The target is L-dopachrome isomerase from Hexapoda: MPHFRIETNLPRTKVPQDFVSKAIPVLAKALGKPEQYCVVSVVPDLLMSFGGSTEPCAIANLMSIGSLGVEQNKKHAKVLFELVEKELGVPSDRMYITFQDEPTGNVGFKGTTFHAIFG

The starting binder is a nanobody, numbered sequentially along its chain: QVQLQESGGGLVQPGGSLRLSCAASGRTSLGDGMGWFRQAPGKGREFVASIFLFDDITDYTDSVKGRFTISRDNAKNTMYLQMNNLKPEDTATYYCARAGLFSWNDDEEFYQHWGQGTQVTVSS

Co-folded model of the target and the binder:
Amino acid sequence: MPHFRIETNLPRTKVPQDFVSKAIPVLAKALGKPEQYCVVSVVPDLLMSFGGSTEPCAIANLMSIGSLGVEQNKKHAKVLFELVEKELGVPSDRMYITFQDEPTGNVGFKGTTFHAIFG
Amino acid sequence: QVQLQESGGGLVQPGGSLRLSCAASGRTSLGDGMGWFRQAPGKGREFVASIFLFDDITDYTDSVKGRFTISRDNAKNTMYLQMNNLKPEDTATYYCARAGLFSWNDDEEFYQHWGQGTQVTVSS
């Protein structure tokens, strides 16, 4: 159910082809979710400025059904900012991550919602 | 409220087998994860095995792979741990635990509901 989406001004050629597969186990461990239900995506080549500079920067969103909250998000931020800086080279002060907690009724899967699947 | 009750522990010789059961009562969901943890005297609690109830996704700590099998019977709200080829190092109190809302992990912090524990002793 988690989706970590990164939008960045990095060119496609600077995004390692294995980034999305490397990020899956990190995301799954951080949120306590099965890897099979995790999605990571990167949208590169964007026109983007952070604070008036076009140096490498990003905006990201972490959507999840649960496992989000004020204290939990501090832990997630530490892990995800470190992952992005290590693997993509975007500094932690040139990126925002938004956290989006969704109820089971707001996430579709297999032609229905997780509310219908799990109750 | 979810309540968990372990059973099936006991004394067994090395190489023997035991099957632990964890019966759940109260409000539960197929979106839950369940797990087994164990604690030997003087040690911290450690992960043994976990299962995602909806589609049977499992994980095991390395020292039990190939010897232990986690399973569930969702109609009975019961999780099991089949323990084969038991070793003295497997001696511990075994706890079942349940994590709601799609939580499934080897980290005990994701589990909100815990049983009382059942003793497993492997001794000649």
């Amino acid at each position: 159910m988690p989706h970590f989406r990164i939008e960045t001004n990095l060119p496609r050629t600077k995004v390692p082809q294995d980034f999305v597969s490397k990020a899956i186990p990190v995301l799954a461990k951080a949120l306590g979710k099965p890897e099979q239900y995790c999605v990571v995506s990167v949208v590169p080549d964007l026109l983007m400025s952070f604070g008036g500079s076009t140096e490498p920067c990003a905006i990201a969103n972490l959507m999840s059904i649960g496992s989000l909250g004020v204290e939990q998000n501090k832990k997630h931020a530490k892990v995800l900012f470190e992952l992005v800086e290590k693997e993509l080279g975007v500094p932690s002060d040139r990126m925002y991550i938004t956290f989006q907690d969704e109820p089971t009724g707001n996430v579709g899967f297999k032609g229905t919602t997780f509310h219908a699947i799990f109750g | 409220q979810v309540q968990l009750q372990e059973s099936g522990g006991g004394l067994v010789q090395p190489g023997g087998s035991l099957r632990l059961s964890c019966a759940a009562s109260g409000r539960t969901s197929l979106g839950d994860g369940m797990g087994w943890f164990r604690q030997a005297p003087g040690k911290g609690r450690e992960f043994v095995a976990s299962i995602f109830l909806f589609d049977d996704i499992t994980d095991y700590t390395d020292s039990v792979k190939g010897r232990f099998t986690i399973s569930r019977d969702n109609a009975k709200n019961t999780m099991y741990l089949q323990m084969n080829n038991l070793k003295p190092e497997d001696t511990a109190t075994y706890y079942c635990a349940r994590a709601g809302l799609f939580s499934w992990n080897d980290d005990e912090e994701f589990y909100q509901h815990w049983g009382q524990g059942t003793q497993v002793t492997v001794s000649s």

All structures and effects on binding described here are computed predictions, not measurements.

Does changing the binder's N to L at position 105 help or hurt binding?

Result: It is predicted to hurt. In the binder's CDR3 loop, N105 hydrogen-bonds to the backbone of target K29 and rests against target G32. Leucine touches both residues, but its side chain cannot form a hydrogen bond, which probably explains the loss. The starting design stays.

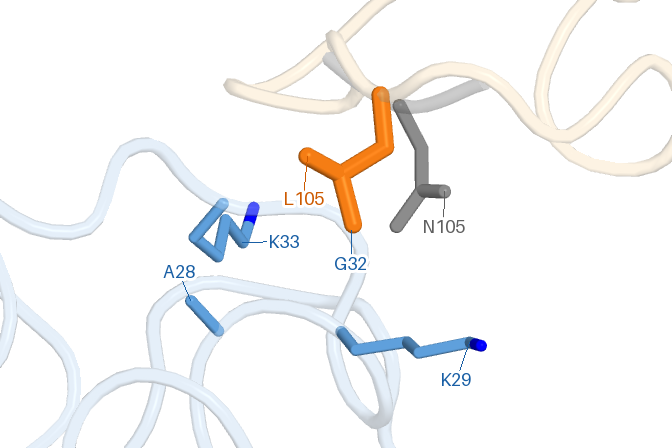
N to L at position 105, with the old side chain gray, the new one orange and target residues, including K29 and G32, blue. Only one of the repeated predictions is pictured each time, with dashes for its possible hydrogen bonds; only those that persist from model to model count as bonds in the text.

Do F to V at position 102 and S to T at position 103 give better affinity than the starting design has?

Result: No, predicted affinity is about equal, and neither change is kept. In CDR3, F102 contacts target M1, K33, I65, T104, F114 and F118, while the smaller valine reaches only M1 and F118. Position 103 only grazes the target with either side chain. A new backbone hydrogen bond between binder L30 and target F118 may offset the lost packing.

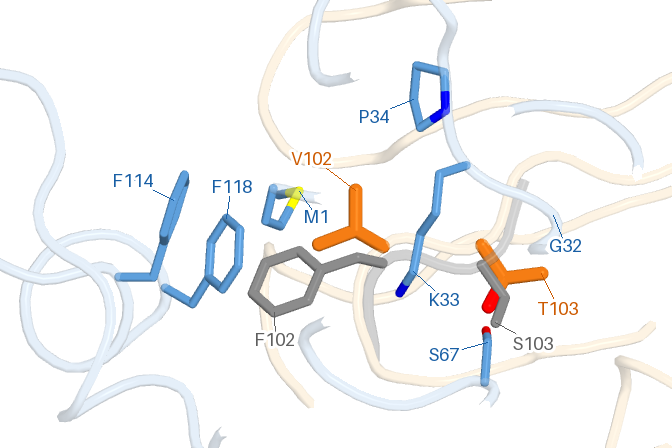
F to V at position 102 and S to T at position 103, near target M1, G32, K33 and F118.

How does S to A at position 29 rate: helpful, harmful or neutral?

Result: Harmful to predicted binding, so it is dropped. S29, in CDR1, hydrogen-bonds to the backbone of target F118. Alanine lacks the hydroxyl and makes no lasting contact. Binder D106 gains a salt bridge with target K29, but this apparently does not compensate.

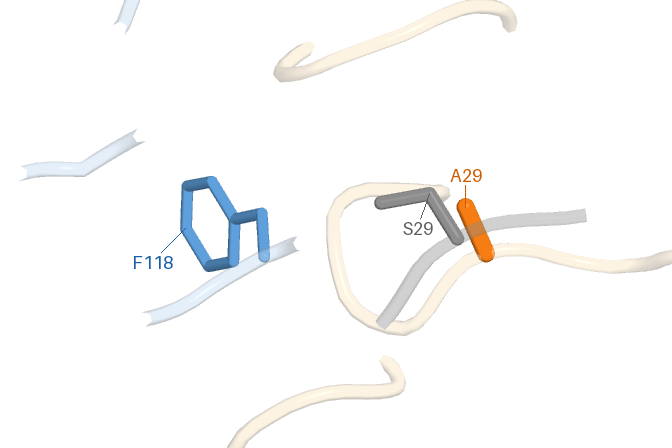
S to A at position 29, beside target F118.

Is it worth changing G to Y at position 31 and E to D at position 109?

Result: Probably not; binding is predicted to fall. In the starting design, G31 of CDR1 brushes target F118, and E109 of CDR3 forms a salt bridge with target K75. The altered binder cannot be placed reliably on the target, so its contacts cannot show which change is responsible.

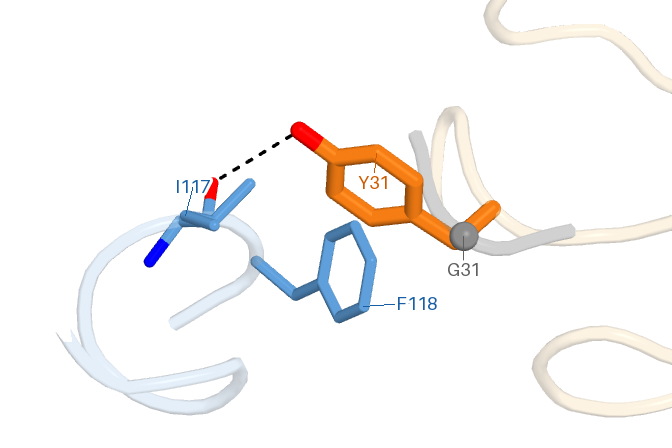
G to Y at position 31, with target I117 and F118.

Does binding survive W to A at position 104 and N to L at position 105 intact?

Result: No, it is predicted to weaken greatly. Binder W104 lies against target P34 and shares a backbone hydrogen bond with target G32. The new design's position on the target is uncertain. Since leucine at 105 does less harm alone, removing the aromatic side chain at 104 probably adds to the damage.

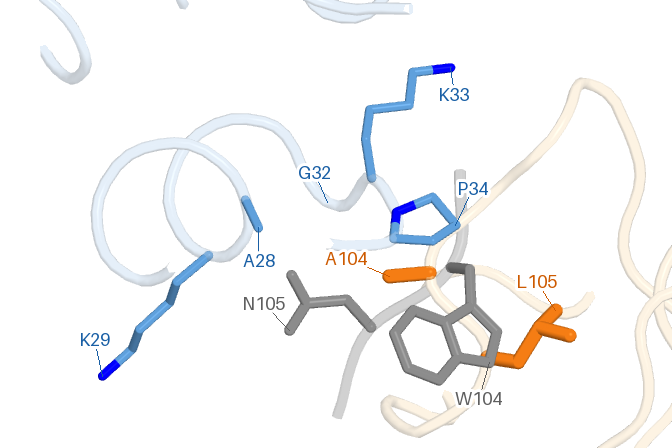
W to A at position 104 and N to L at position 105, near target K29, G32 and P34.

Do G to D at position 31 and F to V at position 110 help or hurt?

Result: They hurt predicted binding badly. F110, in CDR3, covers target L31 and G32. Valine offers less surface for that job, and aspartate adds a charge near target F118. Either could be costly, but the prediction gives no dependable bound structure in which to check.

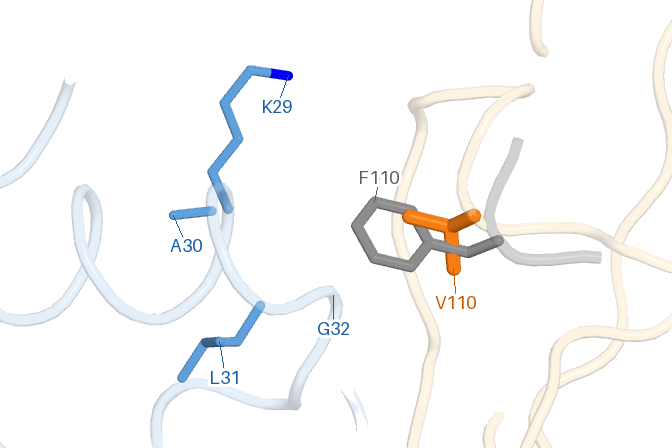
F to V at position 110, with target L31 and G32.

Do G to Y at position 31 and E to W at position 109 improve affinity?

Result: No, modelled affinity is far poorer, with no trustworthy placement of the binder. Tryptophan cannot replace the salt bridge to target K75. The same tyrosine does less harm when paired with aspartate at 109, which suggests that this position tolerates a small acid better than a bulky ring.

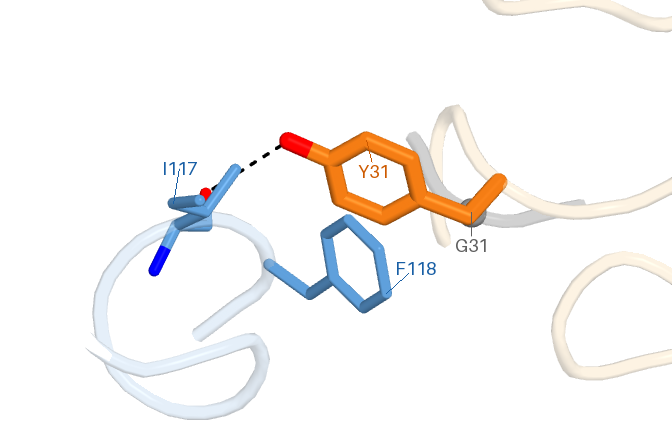
G to Y at position 31, next to target I117 and F118.

Are F to G at position 54 and F to D at position 110 helpful, harmful or neutral?

Result: Very harmful, according to the prediction. Two binder rings disappear: F54 in CDR2, which lies on target I117 and F118, and F110, which lies on target L31 and G32. Lost hydrophobic packing is a likely cause, though the new contacts are uncertain and the two effects cannot be separated.

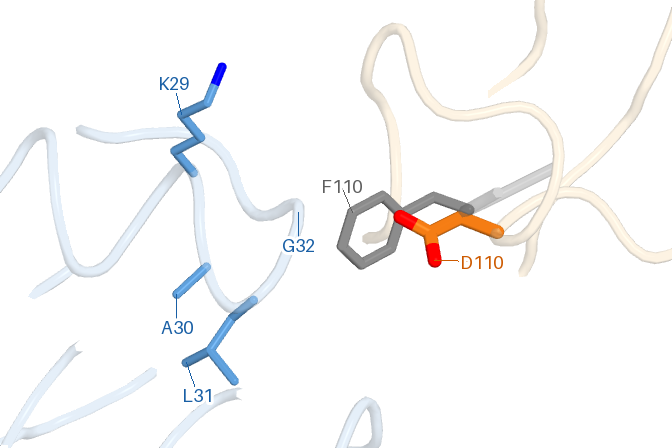
F to D at position 110, beside target K29 through G32.

Is L to R at position 30 worth making?

Result: Not for binding; little difference is expected, and leucine stays. L30, in CDR1, only skims target F118, and arginine makes similarly faint contact with target I117 and F118. The side chain seems exposed enough to accept a charge. A salt bridge from binder D106 to target K29 appears without evident benefit.

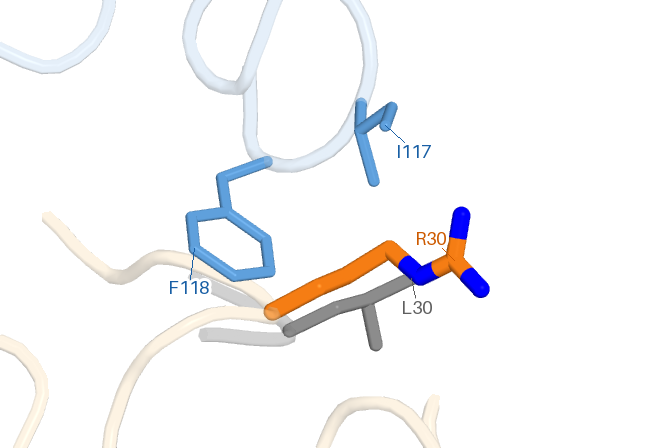
L to R at position 30, near target I117 and F118.

Does binding hold up after S to F at position 29 and F to I at position 110?

Result: No, it weakens in the prediction. Phenylalanine at 29 gives up the hydrogen bond to target F118 and hardly meets that residue. Isoleucine at 110 loses target L31 and only grazes G32. Both losses may contribute, and hydrophobic character alone does not preserve the packing at 110.

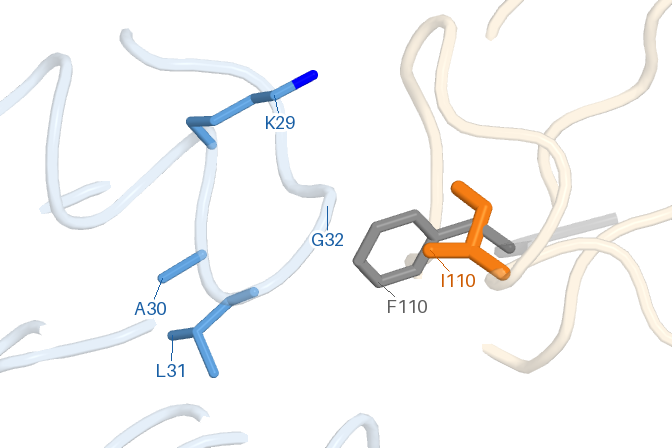
F to I at position 110, with target L31 and G32.

Do F to Y at position 54 and W to F at position 104 help or hurt?

Result: They are predicted to help, and this becomes the best design so far. Y54 keeps the packing on target I117 and F118 and adds a hydrogen bond to target K110. F104 retains the contact with target P34 and the backbone bond to G32, so a smaller ring appears sufficient. Elsewhere, binder D106 pairs with target K29, while binder F102 loses its backbone bond to target K33. Neither change can be credited alone.

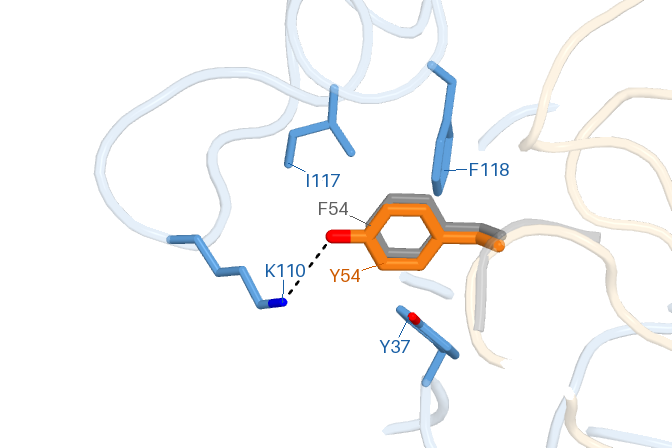
F to Y at position 54, among target Y37, K110, I117 and F118.

Does L to M at position 30 give better affinity than the best design so far has?

Result: No, computed affinity is about equal. Flexible methionine settles against target F118, which leucine only brushes, but the closer contact brings no clear gain. The binder keeps L30.

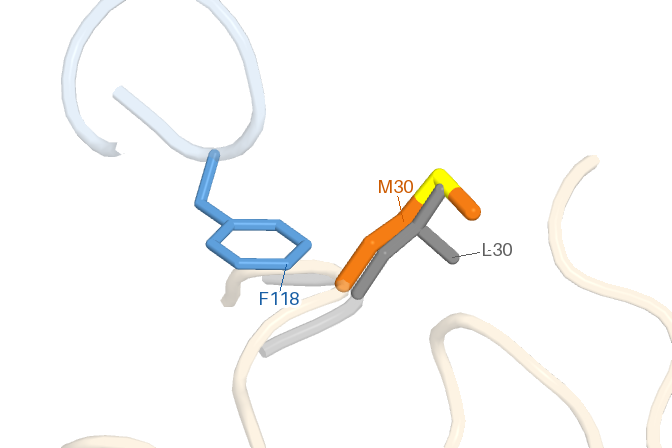
L to M at position 30, beside target F118.

How does L to D at position 101 rate: helpful, harmful or neutral?

Result: Helpful to predicted binding, and it is carried forward. This CDR3 residue keeps its backbone hydrogen bond to target K33 and now also meets target G66 and S67. A short, polar side chain may suit that surface, close to a lysine, better than leucine does.

Other contacts shift too. Binder L30 gains a backbone bond with target F118, and binder F52 reaches the same residue. Binder F102 recovers its backbone bond to target K33 but loses packing against M1, K33 and F114. The gain may therefore reflect a wider resettling of the loops.

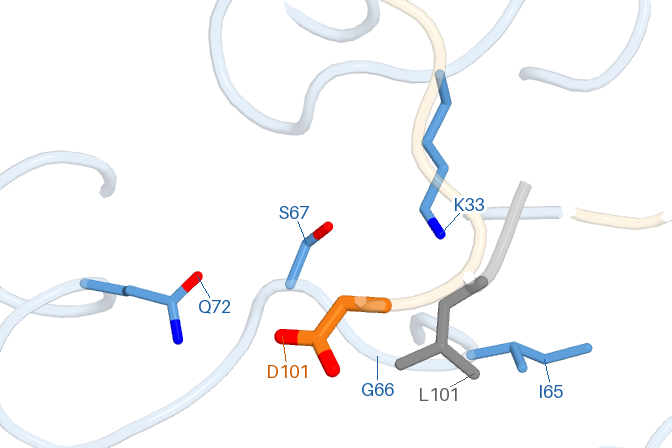
L to D at position 101, near target K33, I65, G66 and S67.

Is it worth changing L to I at position 30 and Y to F at position 54?

Result: Probably not; weaker binding is expected, and both are dropped. I30 still touches target F118 but lacks the backbone bond to it. F54 still lies on target I117 and F118 but has no hydroxyl for target K110. Either missing bond could matter, despite a new one between binder S103 and target S67.

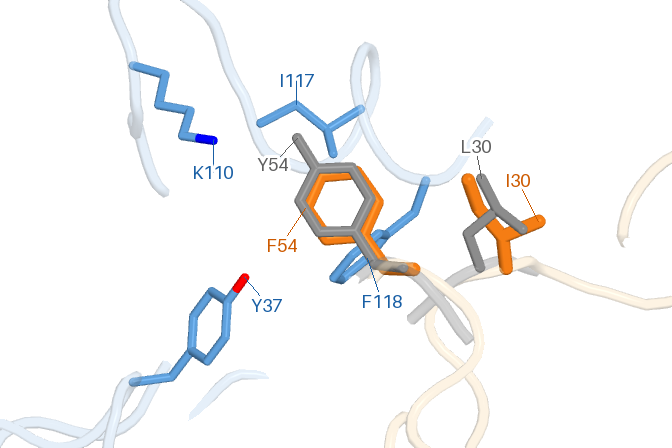
Y to F at position 54 and L to I at position 30, with target K110, I117 and F118.

Does binding survive S to G at position 103 and F to Y at position 104 intact?

Result: Yes, predicted binding is intact, though no better, so neither is kept. Glycine loosens the contact with target G32. Tyrosine stays against target P34 and makes backbone bonds with K33 as well as G32. Tryptophan, phenylalanine and tyrosine all cover this proline, consistent with the general tendency of aromatic rings to stack on proline.

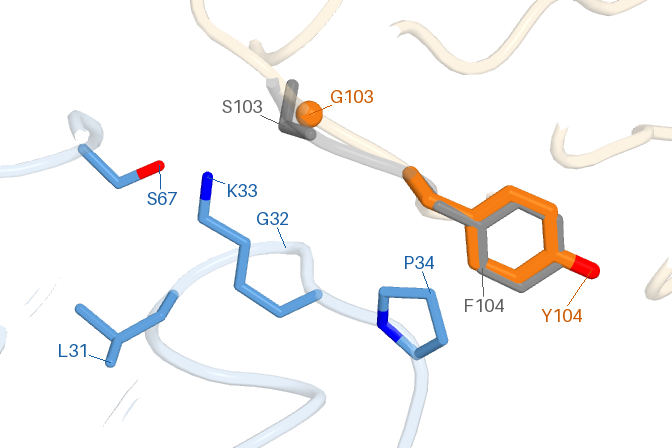
F to Y at position 104 and S to G at position 103, near target G32, K33 and P34.

Does E to D at position 109, on its own, help or hurt?

Result: Neither, in the prediction, and E109 stays. The shorter acid loses the salt bridge to target K75 and finds no stable partner, so that bridge seems dispensable here, although a new backbone bond from binder F104 to target K33 may compensate. This hints that tyrosine at 31 causes the loss when paired with this change, though that pairing is made in the starting design.

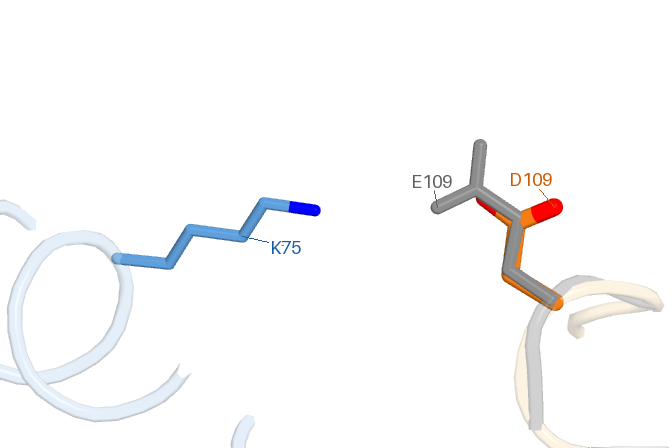
E to D at position 109, beside target K75.

Does F to H at position 52 give better affinity than the best design so far has?

Result: No, predicted affinity is poorer. At this CDR2 position, histidine touches the same target residues as phenylalanine: P34, Y37 and F118. However, binder Y54 loses its bond to target K110, and binder I57 leaves target P34 and Y37. The smaller, more polar ring may suit this hydrophobic patch less well and give its neighbours less support.

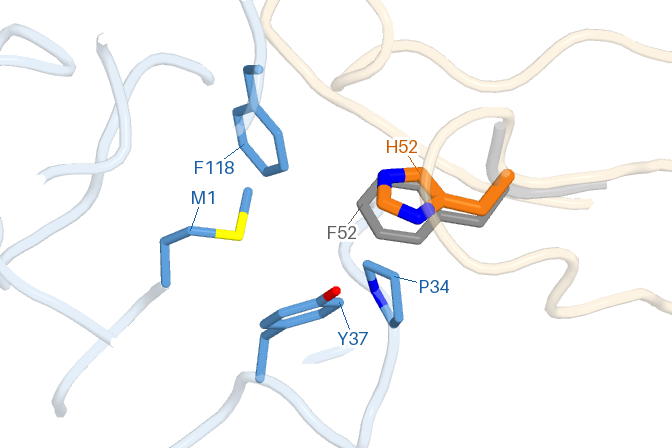
F to H at position 52, among target P34, Y37 and F118.

Are A to G at position 99 and S to T at position 103 worth making?

Result: Probably, yes. A gain in binding is predicted, and both are kept. Their own contacts do not explain it: position 99 has no lasting contact before or after, and threonine touches target G32 less than serine does. CDR3 may instead sit differently, since binder D101 moves from target G66 to I65 and binder F102 regains target M1 and K33. The gain comes even though binder Y54 loses its bond to target K110 and binder I57 loses contact with target Y37.

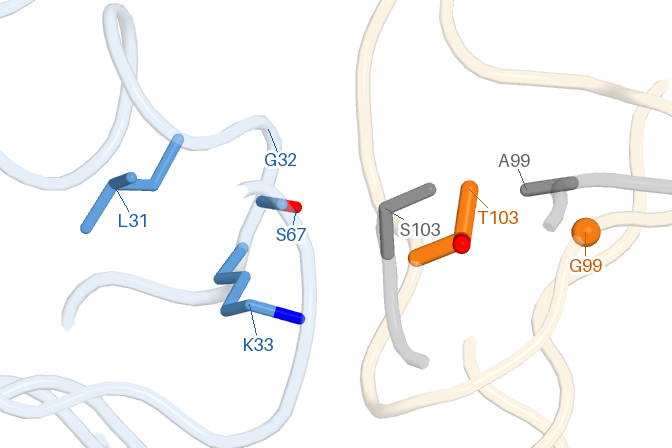
S to T at position 103 and A to G at position 99, near target L31, G32, K33 and S67.

This last design is the best overall, and is predicted to bind far better than the start, with a confidently modelled interface. It carries Y54, G99, D101, T103 and F104: QVQLQESGGGLVQPGGSLRLSCAASGRTSLGDGMGWFRQAPGKGREFVASIFLYDDITDYTDSVKGRFTISRDNAKNTMYLQMNNLKPEDTATYYCARGGDFTFNDDEEFYQHWGQGTQVTVSS

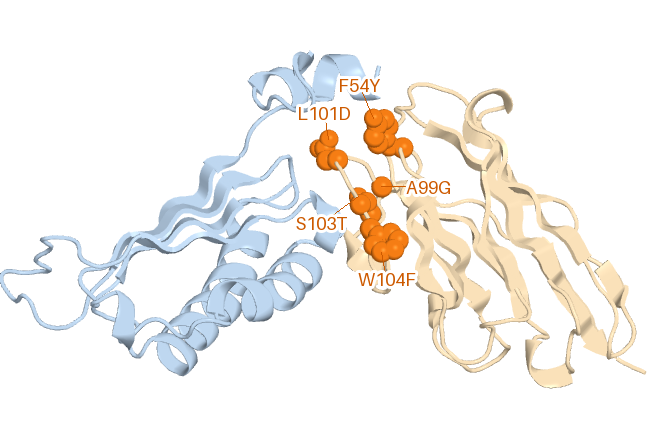
The final complex, with the target pale blue, the binder pale orange and the side chains that differ from the start as orange spheres.

Against this target, the predictions favor aromatic side chains over two regions: target L31 to Y37, and target I117 and F118. In the binder, that means F52 against target P34, Y37 and F118, Y54 against I117 and F118, a ring at 104 over P34, and F110 on L31 and G32. Binder F102 reaches widely across the site, although a design with valine there and threonine at 103 holds its ground.

Around these rings, the predictions favor small polar residues in the binder: serine at 29, asparagine at 105 for the backbone of target K29, and aspartate at 101 beside target K33. Glycine at 99 and threonine at 103 are favored as a pair. Binder D55, I57 and D106 also contact the target, but no alternatives are tested. Binder position 30 accepts arginine or methionine, and the bonds to target K75 and K110 appear optional.

The predictions argue against making binder position 29 or 105 nonpolar, or placing histidine at 52. Designs that remove the ring at 54, 104 or 110, or enlarge G31, also fare poorly, though each of those warnings rests on changes made in pairs.